# Fitting an antibody to a Vibrio glycosidase

This site on a Vibrio glycosidase mixes aromatic rings, lysines and exposed loop backbone. A binder has to cover the greasy parts while leaving the polar groups with either water or a partner.

Target sequence: MINNKKALILALCSTALWGCQSTGKDVVLEPAAVPADLEAFMMACDNPDHNYREGVSKKFIYVSGAFTDSYWALHDDRLMQYKGNNVYQLVHEEHEGIFDIQFAKAGWTDVYIFENSRYWTPEVPSYMKRGGFAKPSTVEFKEPGKYVWSLKLDENGKEQYGMIAKCS

Starting antibody Fv: VH: EVQLQQSGADLVKPGASVKLSCTASGFDFTWLHMHWVKQRPEQGLEWIGRIYPEIGETKYDPKFQGKATITTDTSSNTAYLQLSSLTSEDTAVYYCASNPYWLPGAMHYWGQGTSVTVSS VL: DIQMTQSPASLSASVGETVTITCRASGNIYSALAWYQQKQGKSPQLLVYSADKLYDGVPSRFSGSGSGTQYSLKINSLQPEDFGSYYCQHNYNSPSTFGGGTKLEIK

Predicted structure:
Amino acid sequence: MINNKKALILALCSTALWGCQSTGKDVVLEPAAVPADLEAFMMACDNPDHNYREGVSKKFIYVSGAFTDSYWALHDDRLMQYKGNNVYQLVHEEHEGIFDIQFAKAGWTDVYIFENSRYWTPEVPSYMKRGGFAKPSTVEFKEPGKYVWSLKLDENGKEQYGMIAKCS
Amino acid sequence: EVQLQQSGADLVKPGASVKLSCTASGFDFTWLHMHWVKQRPEQGLEWIGRIYPEIGETKYDPKFQGKATITTDTSSNTAYLQLSSLTSEDTAVYYCASNPYWLPGAMHYWGQGTSVTVSS
Amino acid sequence: DIQMTQSPASLSASVGETVTITCRASGNIYSALAWYQQKQGKSPQLLVYSADKLYDGVPSRFSGSGSGTQYSLKINSLQPEDFGSYYCQHNYNSPSTFGGGTKLEIK
Repeated sequence: MINNKKALILALCSTALWGCQSTGKDVVLEPAAVPADLEAFMMACDNPDHNYREGVSKKFIYVSGAFTDSYWALHDDRLMQYKGNNVYQLVHEEHEGIFDIQFAKAGWTDVYIFENSRYWTPEVPSYMKRGGFAKPSTVEFKEPGKYVWSLKLDENGKEQYGMIAKCS
Repeated sequence: EVQLQQSGADLVKPGASVKLSCTASGFDFTWLHMHWVKQRPEQGLEWIGRIYPEIGETKYDPKFQGKATITTDTSSNTAYLQLSSLTSEDTAVYYCASNPYWLPGAMHYWGQGTSVTVSS
Repeated sequence: DIQMTQSPASLSASVGETVTITCRASGNIYSALAWYQQKQGKSPQLLVYSADKLYDGVPSRFSGSGSGTQYSLKINSLQPEDFGSYYCQHNYNSPSTFGGGTKLEIK
């Protein structure tokens, strides 16, 4: 198990060491306890598509955020595909930078954000929570490239796990 | 809960300008899109435009380009609608409405409306 | 620009009846469709957002449905307080536009 939470704290503090003594940045939390097979599935960028009707979501799910290409819109390029096992994934090219984000069903009927911190780094699995009027999650991409976004719902359609991982 | 409080009614002369206000509370003002909506007597609702206060970005319906100017003062959590070169067509009730910028699917909160009457 | 076509423009119904109001968008709005009620002399009030989700405090006799370009508001078992005007609106992109409205008269 990689402890990226310690590295994240040190990286955030090293550039603003005196600022780390002030309030305003979250302490790195432990990764969600995701079963190993499910975590490997959620990190894979080549899982085959399944029919959306096989999944628990009755509406299409998108990655929505402050992206320069789509700015919070429910854009077809950011439509997540159903991959089986109640896992939804999007493989997409991302720019380097910091973005506010959420997973959103069509019409923003339900939105999902990372549970443990507003500020989240890819490669770390998270428990998910229902968003809405709570401010969206923030993700930093330290490198441009192709990433997989993953959302796992339970059998009742309730949010469980989320993850962002870099593809090769 | 977000509350939007609008300025009071105005009676103005043709050719003048008017500036309406809408003060938000109960939510971070810089997290909102602030919209303005026009309703002429016995008519439907018309979207005028909106502003994102964090950066001052505005969008307008083309019909209101040159007529309407939307601004904000983030220190007072207030959005403004300025209407220029008033005519009888500008006699209406003007509403402000808002939603969090990440939830653009509906306008969740509405002000009480401000009546503007343009009379000679 | 996406235009909203709302029908009917006016509607009369008795207390206890069920009515349906429809809106058609000229392009896909991805269920970013809201329904508002406006009573005489009052501001619009949100009834339904995201096409089918009831806003807090709205009675369950109201329901929304639809996707893509076709949407409906259904009012079951009309009550006297339901009279007034109803508007659909998309807020998917700019400009946001409203339907022409439906005036609901009880009787």

None of these antibodies was made or tested; all structures and outcomes were computed. Antibody residues are labelled heavy or light and numbered sequentially along each chain. Residues without a chain label belong to the target. The starting antibody served as the first lead.

Variant 1. With light Y30V, S50P and Y92S, the antibody was predicted to perform worse than the current lead. Light Y30 had hydrogen-bonded to D76 and G107, and light S50 to K59 and G107, while light Y92 only grazed L74 and W108. No reliable pose emerged, but the changes may have disrupted those hydrogen bonds.

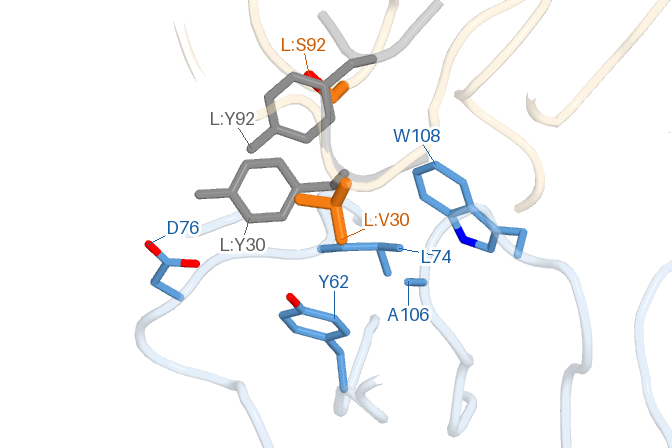
Light Y30V and Y92S near L74, D76 and W108, with old side chains gray, new ones orange and target residues blue. In every panel, a dashed line is a polar contact in that particular model; the discussion ignores those that don't recur across predictions.

Variant 2. Heavy Y109L with light S31L and A32P gave much weaker predicted binding than the lead. The original residues had rested against F133, A106 and W108, respectively. The variant could not be placed confidently; proline may have distorted the light-chain loop, though its effect was not isolated.

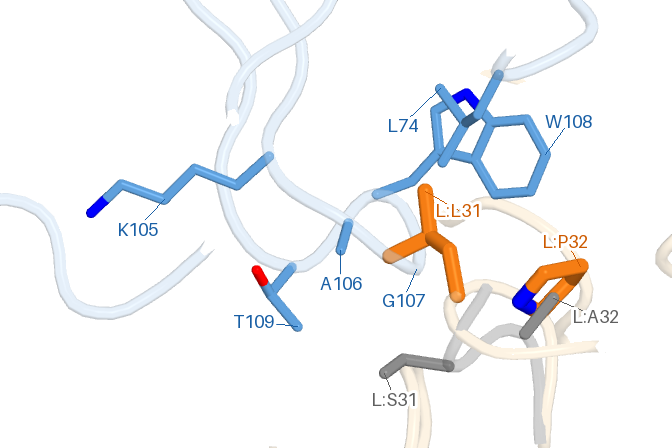
Light S31L and A32P laid onto the earlier pose, near A106 and W108.

Variant 3. Carrying heavy W102K and L103T, the antibody was expected to underperform the lead badly. Heavy W102 had nestled among W72, Q102 and the stretch from F133 to P136, while heavy L103 covered G132 and F133. No dependable pose remained, plausibly because polar side chains could not replace that broad nonpolar surface.

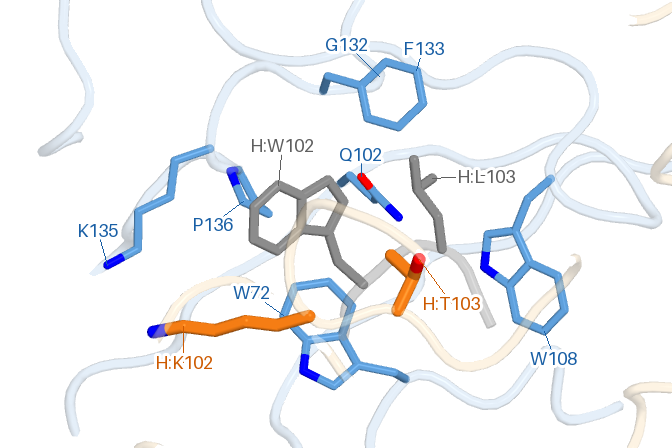
Heavy W102K and L103T laid onto the earlier pose, near W72, F133 and P136.

Variant 4. With heavy Y101A, L103F and H108I, modelled association was strongly favored over the lead. Heavy F103 kept leucine's contacts with G132 and F133 and also reached W108 and V111, suggesting that the larger ring filled this hydrophobic patch better. Heavy I108 stayed against F133, while heavy A101 gave up a hydrogen bond to D100 and most contact with W72. The pose shifted, bringing heavy I55 to Y71, light Y49 to F133 and light S31 to K59. All three changes were carried forward and shared the credit.

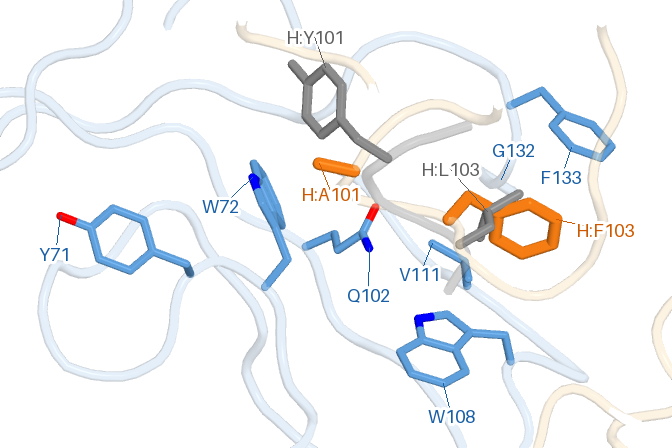
Heavy L103F and Y101A among W72, W108, V111 and F133.

Variant 5. The changes were heavy A101P, F103S and I108N, and predicted binding declined. Heavy P101 pressed against W72, and heavy N108 still met F133. Heavy S103, however, retained only F133, and neighboring heavy W102 lost contacts with G132 and A134. Serine was probably too small and polar to span the patch.

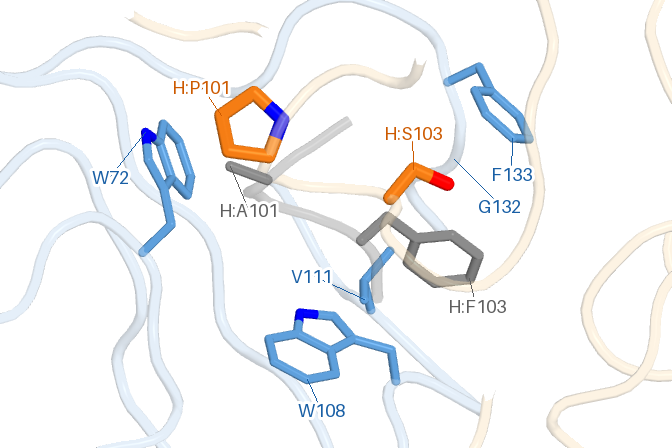
Heavy F103S and A101P beside W72, W108 and F133.

Variant 6. The combination of heavy I108L with light S31V and Y55N was predicted to perform far worse than the current lead. Heavy I108 and light Y55 had both leaned on F133, and light S31 had hydrogen-bonded to K59, which valine's side chain cannot do. Without a trustworthy pose, the cause stayed uncertain.

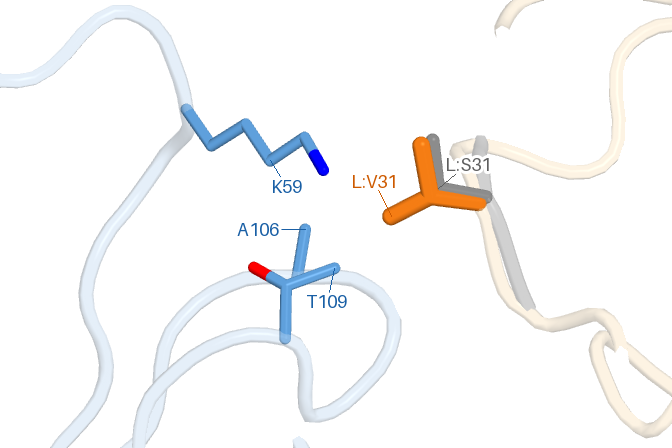
Light S31V laid onto the earlier pose, near K59, A106 and T109.

Variant 7. The heavy P100L, W102D and P104K variant was computed to bind much less tightly than the lead. Heavy P100 had only brushed F133, but heavy W102 had packed extensively and heavy P104 had sat against W108. The model found no convincing pose, perhaps because two charges now faced largely nonpolar surfaces.

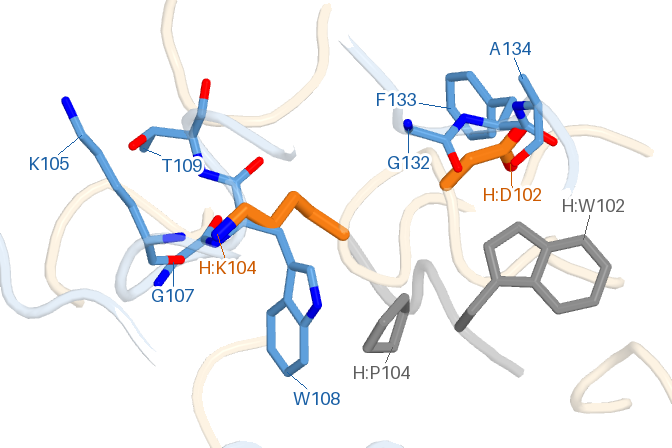
Heavy W102D and P104K laid onto the earlier pose, near W108, F133 and A134.

Variant 8. With heavy Y52F and A101Q included, the antibody was expected to fall far behind the lead. Heavy F52 loosened the contact with Y71. Yet heavy Q101, where alanine had made little contact, reached Y71 and hydrogen-bonded to W72, and heavy E54 gained a hydrogen bond to Y71. These contacts did not explain so large a loss.

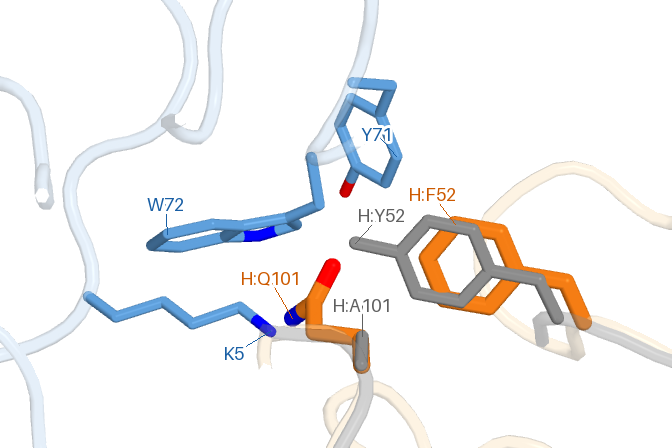
Heavy A101Q and Y52F beside Y71 and W72.

Variant 9. For heavy Y52F and E54F with light Y55I, modelled association was disfavored relative to the lead. Both phenylalanines lay against Y71, and light I55 kept the contact with F133. The pose shifted, though, separating heavy W31 from K135 and breaking the hydrogen bond between light S31 and K59. Those losses may have outweighed the new packing.

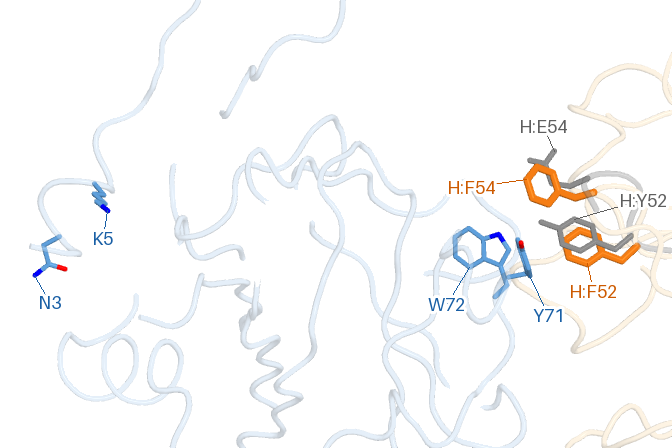
Heavy Y52F and E54F near Y71 and W72.

Variant 10. Heavy I108L and light Y30R were introduced, and the predicted result was weaker binding. Light R30 traded tyrosine's glancing contacts for a hydrogen bond to Y62. Heavy L108 still touched F133, but heavy F103 lost V111. A poorer hydrophobic fit was possible, although neither change was tried alone.

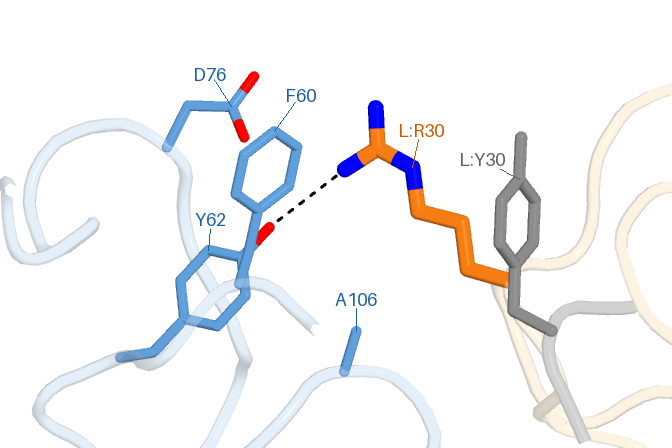
Light Y30R near Y62, D76 and A106.

Variant 11. With heavy Y52W, E54Q and W102T, predicted performance fell far below the lead's. Heavy Y52 had rested on Y71, which heavy E54 only skimmed. No pose was reliable, and threonine seemed an unlikely substitute for the ring that had spanned W72, A134, K135 and P136.

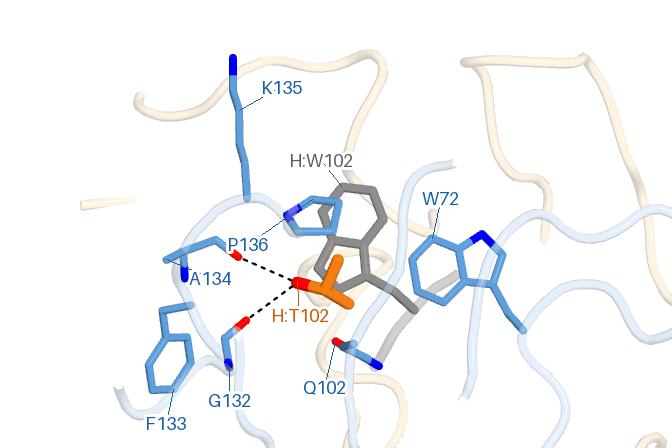
Heavy W102T among W72, A134, K135 and P136.

Variant 12. The heavy W31D and H33S variant was predicted to bind more tightly than the current lead. Where tryptophan had simply leaned on K135, heavy D31 formed a salt bridge. Heavy position 33 made no lasting target contact before or after, while heavy E54 and A101 gained contacts with Y71. Charge pairing was a likely contributor, though the serine may have helped indirectly. Both changes joined the lead.

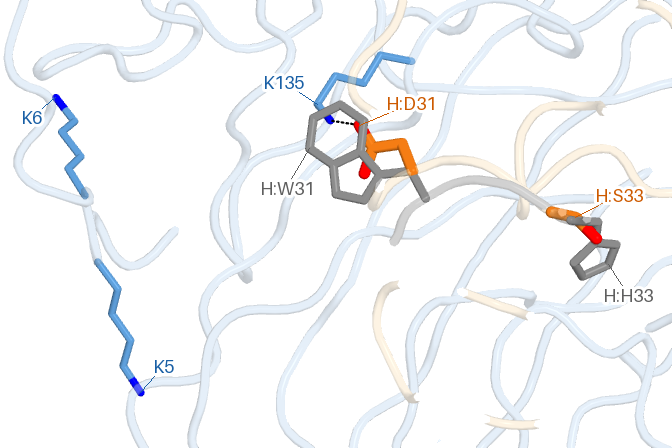
Heavy W31D and H33S with K5, K6 and K135.

Variant 13. Carrying light S50D and N91R, the antibody was expected to trail the new lead by a wide margin. Light S50 had hydrogen-bonded to the backbone of G107 and W108; aspartate only grazed that loop, and light position 91 remained marginal. Heavy F103 also lost W108, and light S31 lost its bond to K59. The loop may prefer a small hydroxyl to a carboxylate.

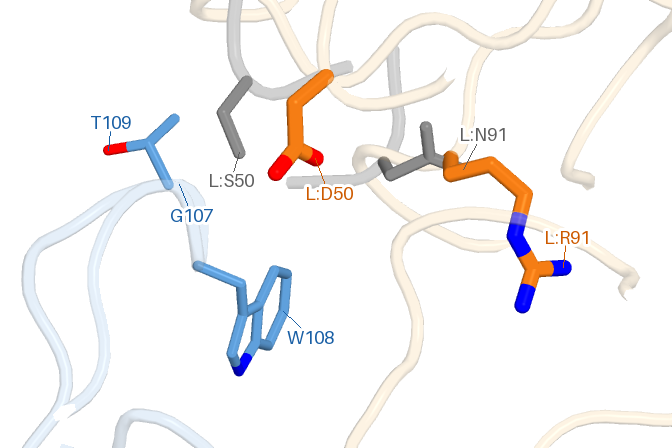
Light S50D and N91R beside G107, W108 and T109.

Variant 14. With heavy E57L and light S31D, modelled association was on par with the lead. Light D31 replaced the hydrogen bond to K59 with a salt bridge and touched T109, while heavy position 57 had no persistent contact either way. The cost of stripping water from the charges may have offset the gain. Neither change was kept.

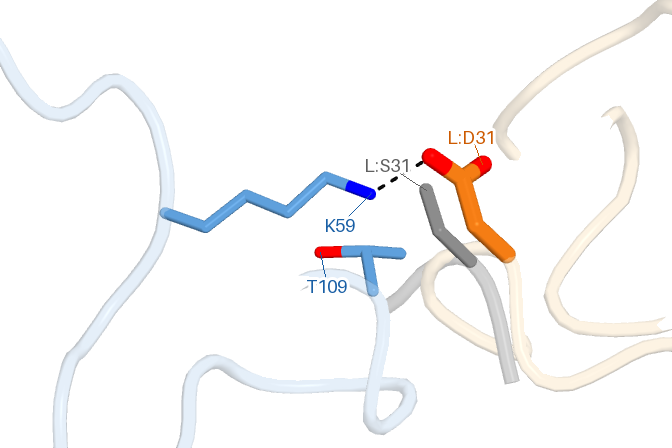
Light S31D near K59 and T109.

Variant 15. The changes were heavy W102V and I108Y, and predicted binding dropped sharply. Heavy I108 had packed against F133, while heavy W102 had combined broad packing with hydrogen bonds to the backbone of G132 and A134. Valine probably could not do both jobs, though there was no confident structure to inspect.

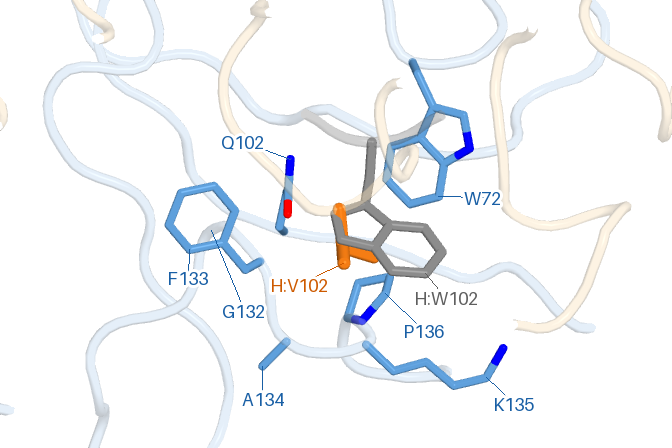
Heavy W102V laid onto the earlier pose, near W72, G132 and A134.

Variant 12 was the best design, predicted to bind far better than the start. It carried heavy W31D, H33S, Y101A, L103F and H108I.

Final sequence: VH: EVQLQQSGADLVKPGASVKLSCTASGFDFTDLSMHWVKQRPEQGLEWIGRIYPEIGETKYDPKFQGKATITTDTSSNTAYLQLSSLTSEDTAVYYCASNPAWFPGAMIYWGQGTSVTVSS VL: DIQMTQSPASLSASVGETVTITCRASGNIYSALAWYQQKQGKSPQLLVYSADKLYDGVPSRFSGSGSGTQYSLKINSLQPEDFGSYYCQHNYNSPSTFGGGTKLEIK

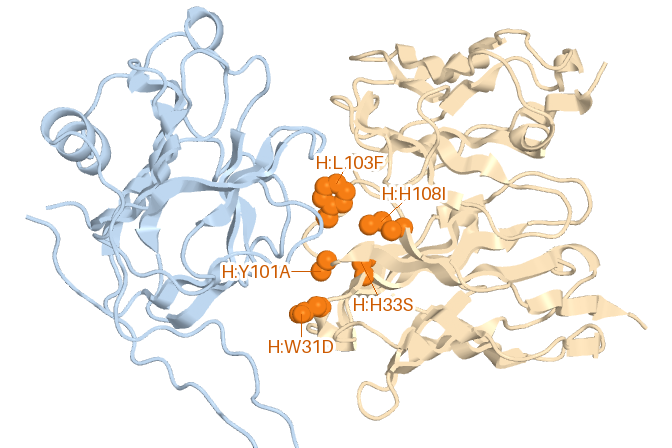
The final complex, with the target pale blue, the antibody pale orange and side chains that differ from the start as orange spheres.

The predictions favored a hydrophobic center on the third heavy-chain binding loop: tryptophan at heavy 102 against W72 and A134 to P136, phenylalanine at heavy 103 bridging W108 and F133, proline at heavy 104 on W108, and isoleucine at heavy 108 on F133. Alanine sufficed at heavy 101. Around this center, light Y49 and Y55 met F133, and heavy Y52, E54 and I55 met Y71. For the polar groups, the predictions favored aspartate at heavy 31 facing K135, serine at light 50 facing the G107 and W108 backbone, and serine or aspartate at light 31 facing K59.

They disfavored every variant that replaced heavy W102 or light S50, or put a small polar residue at heavy 103. Because changes always came in groups, these preferences remained inferences, and an extra hydrogen bond or salt bridge was no guarantee of better predicted binding.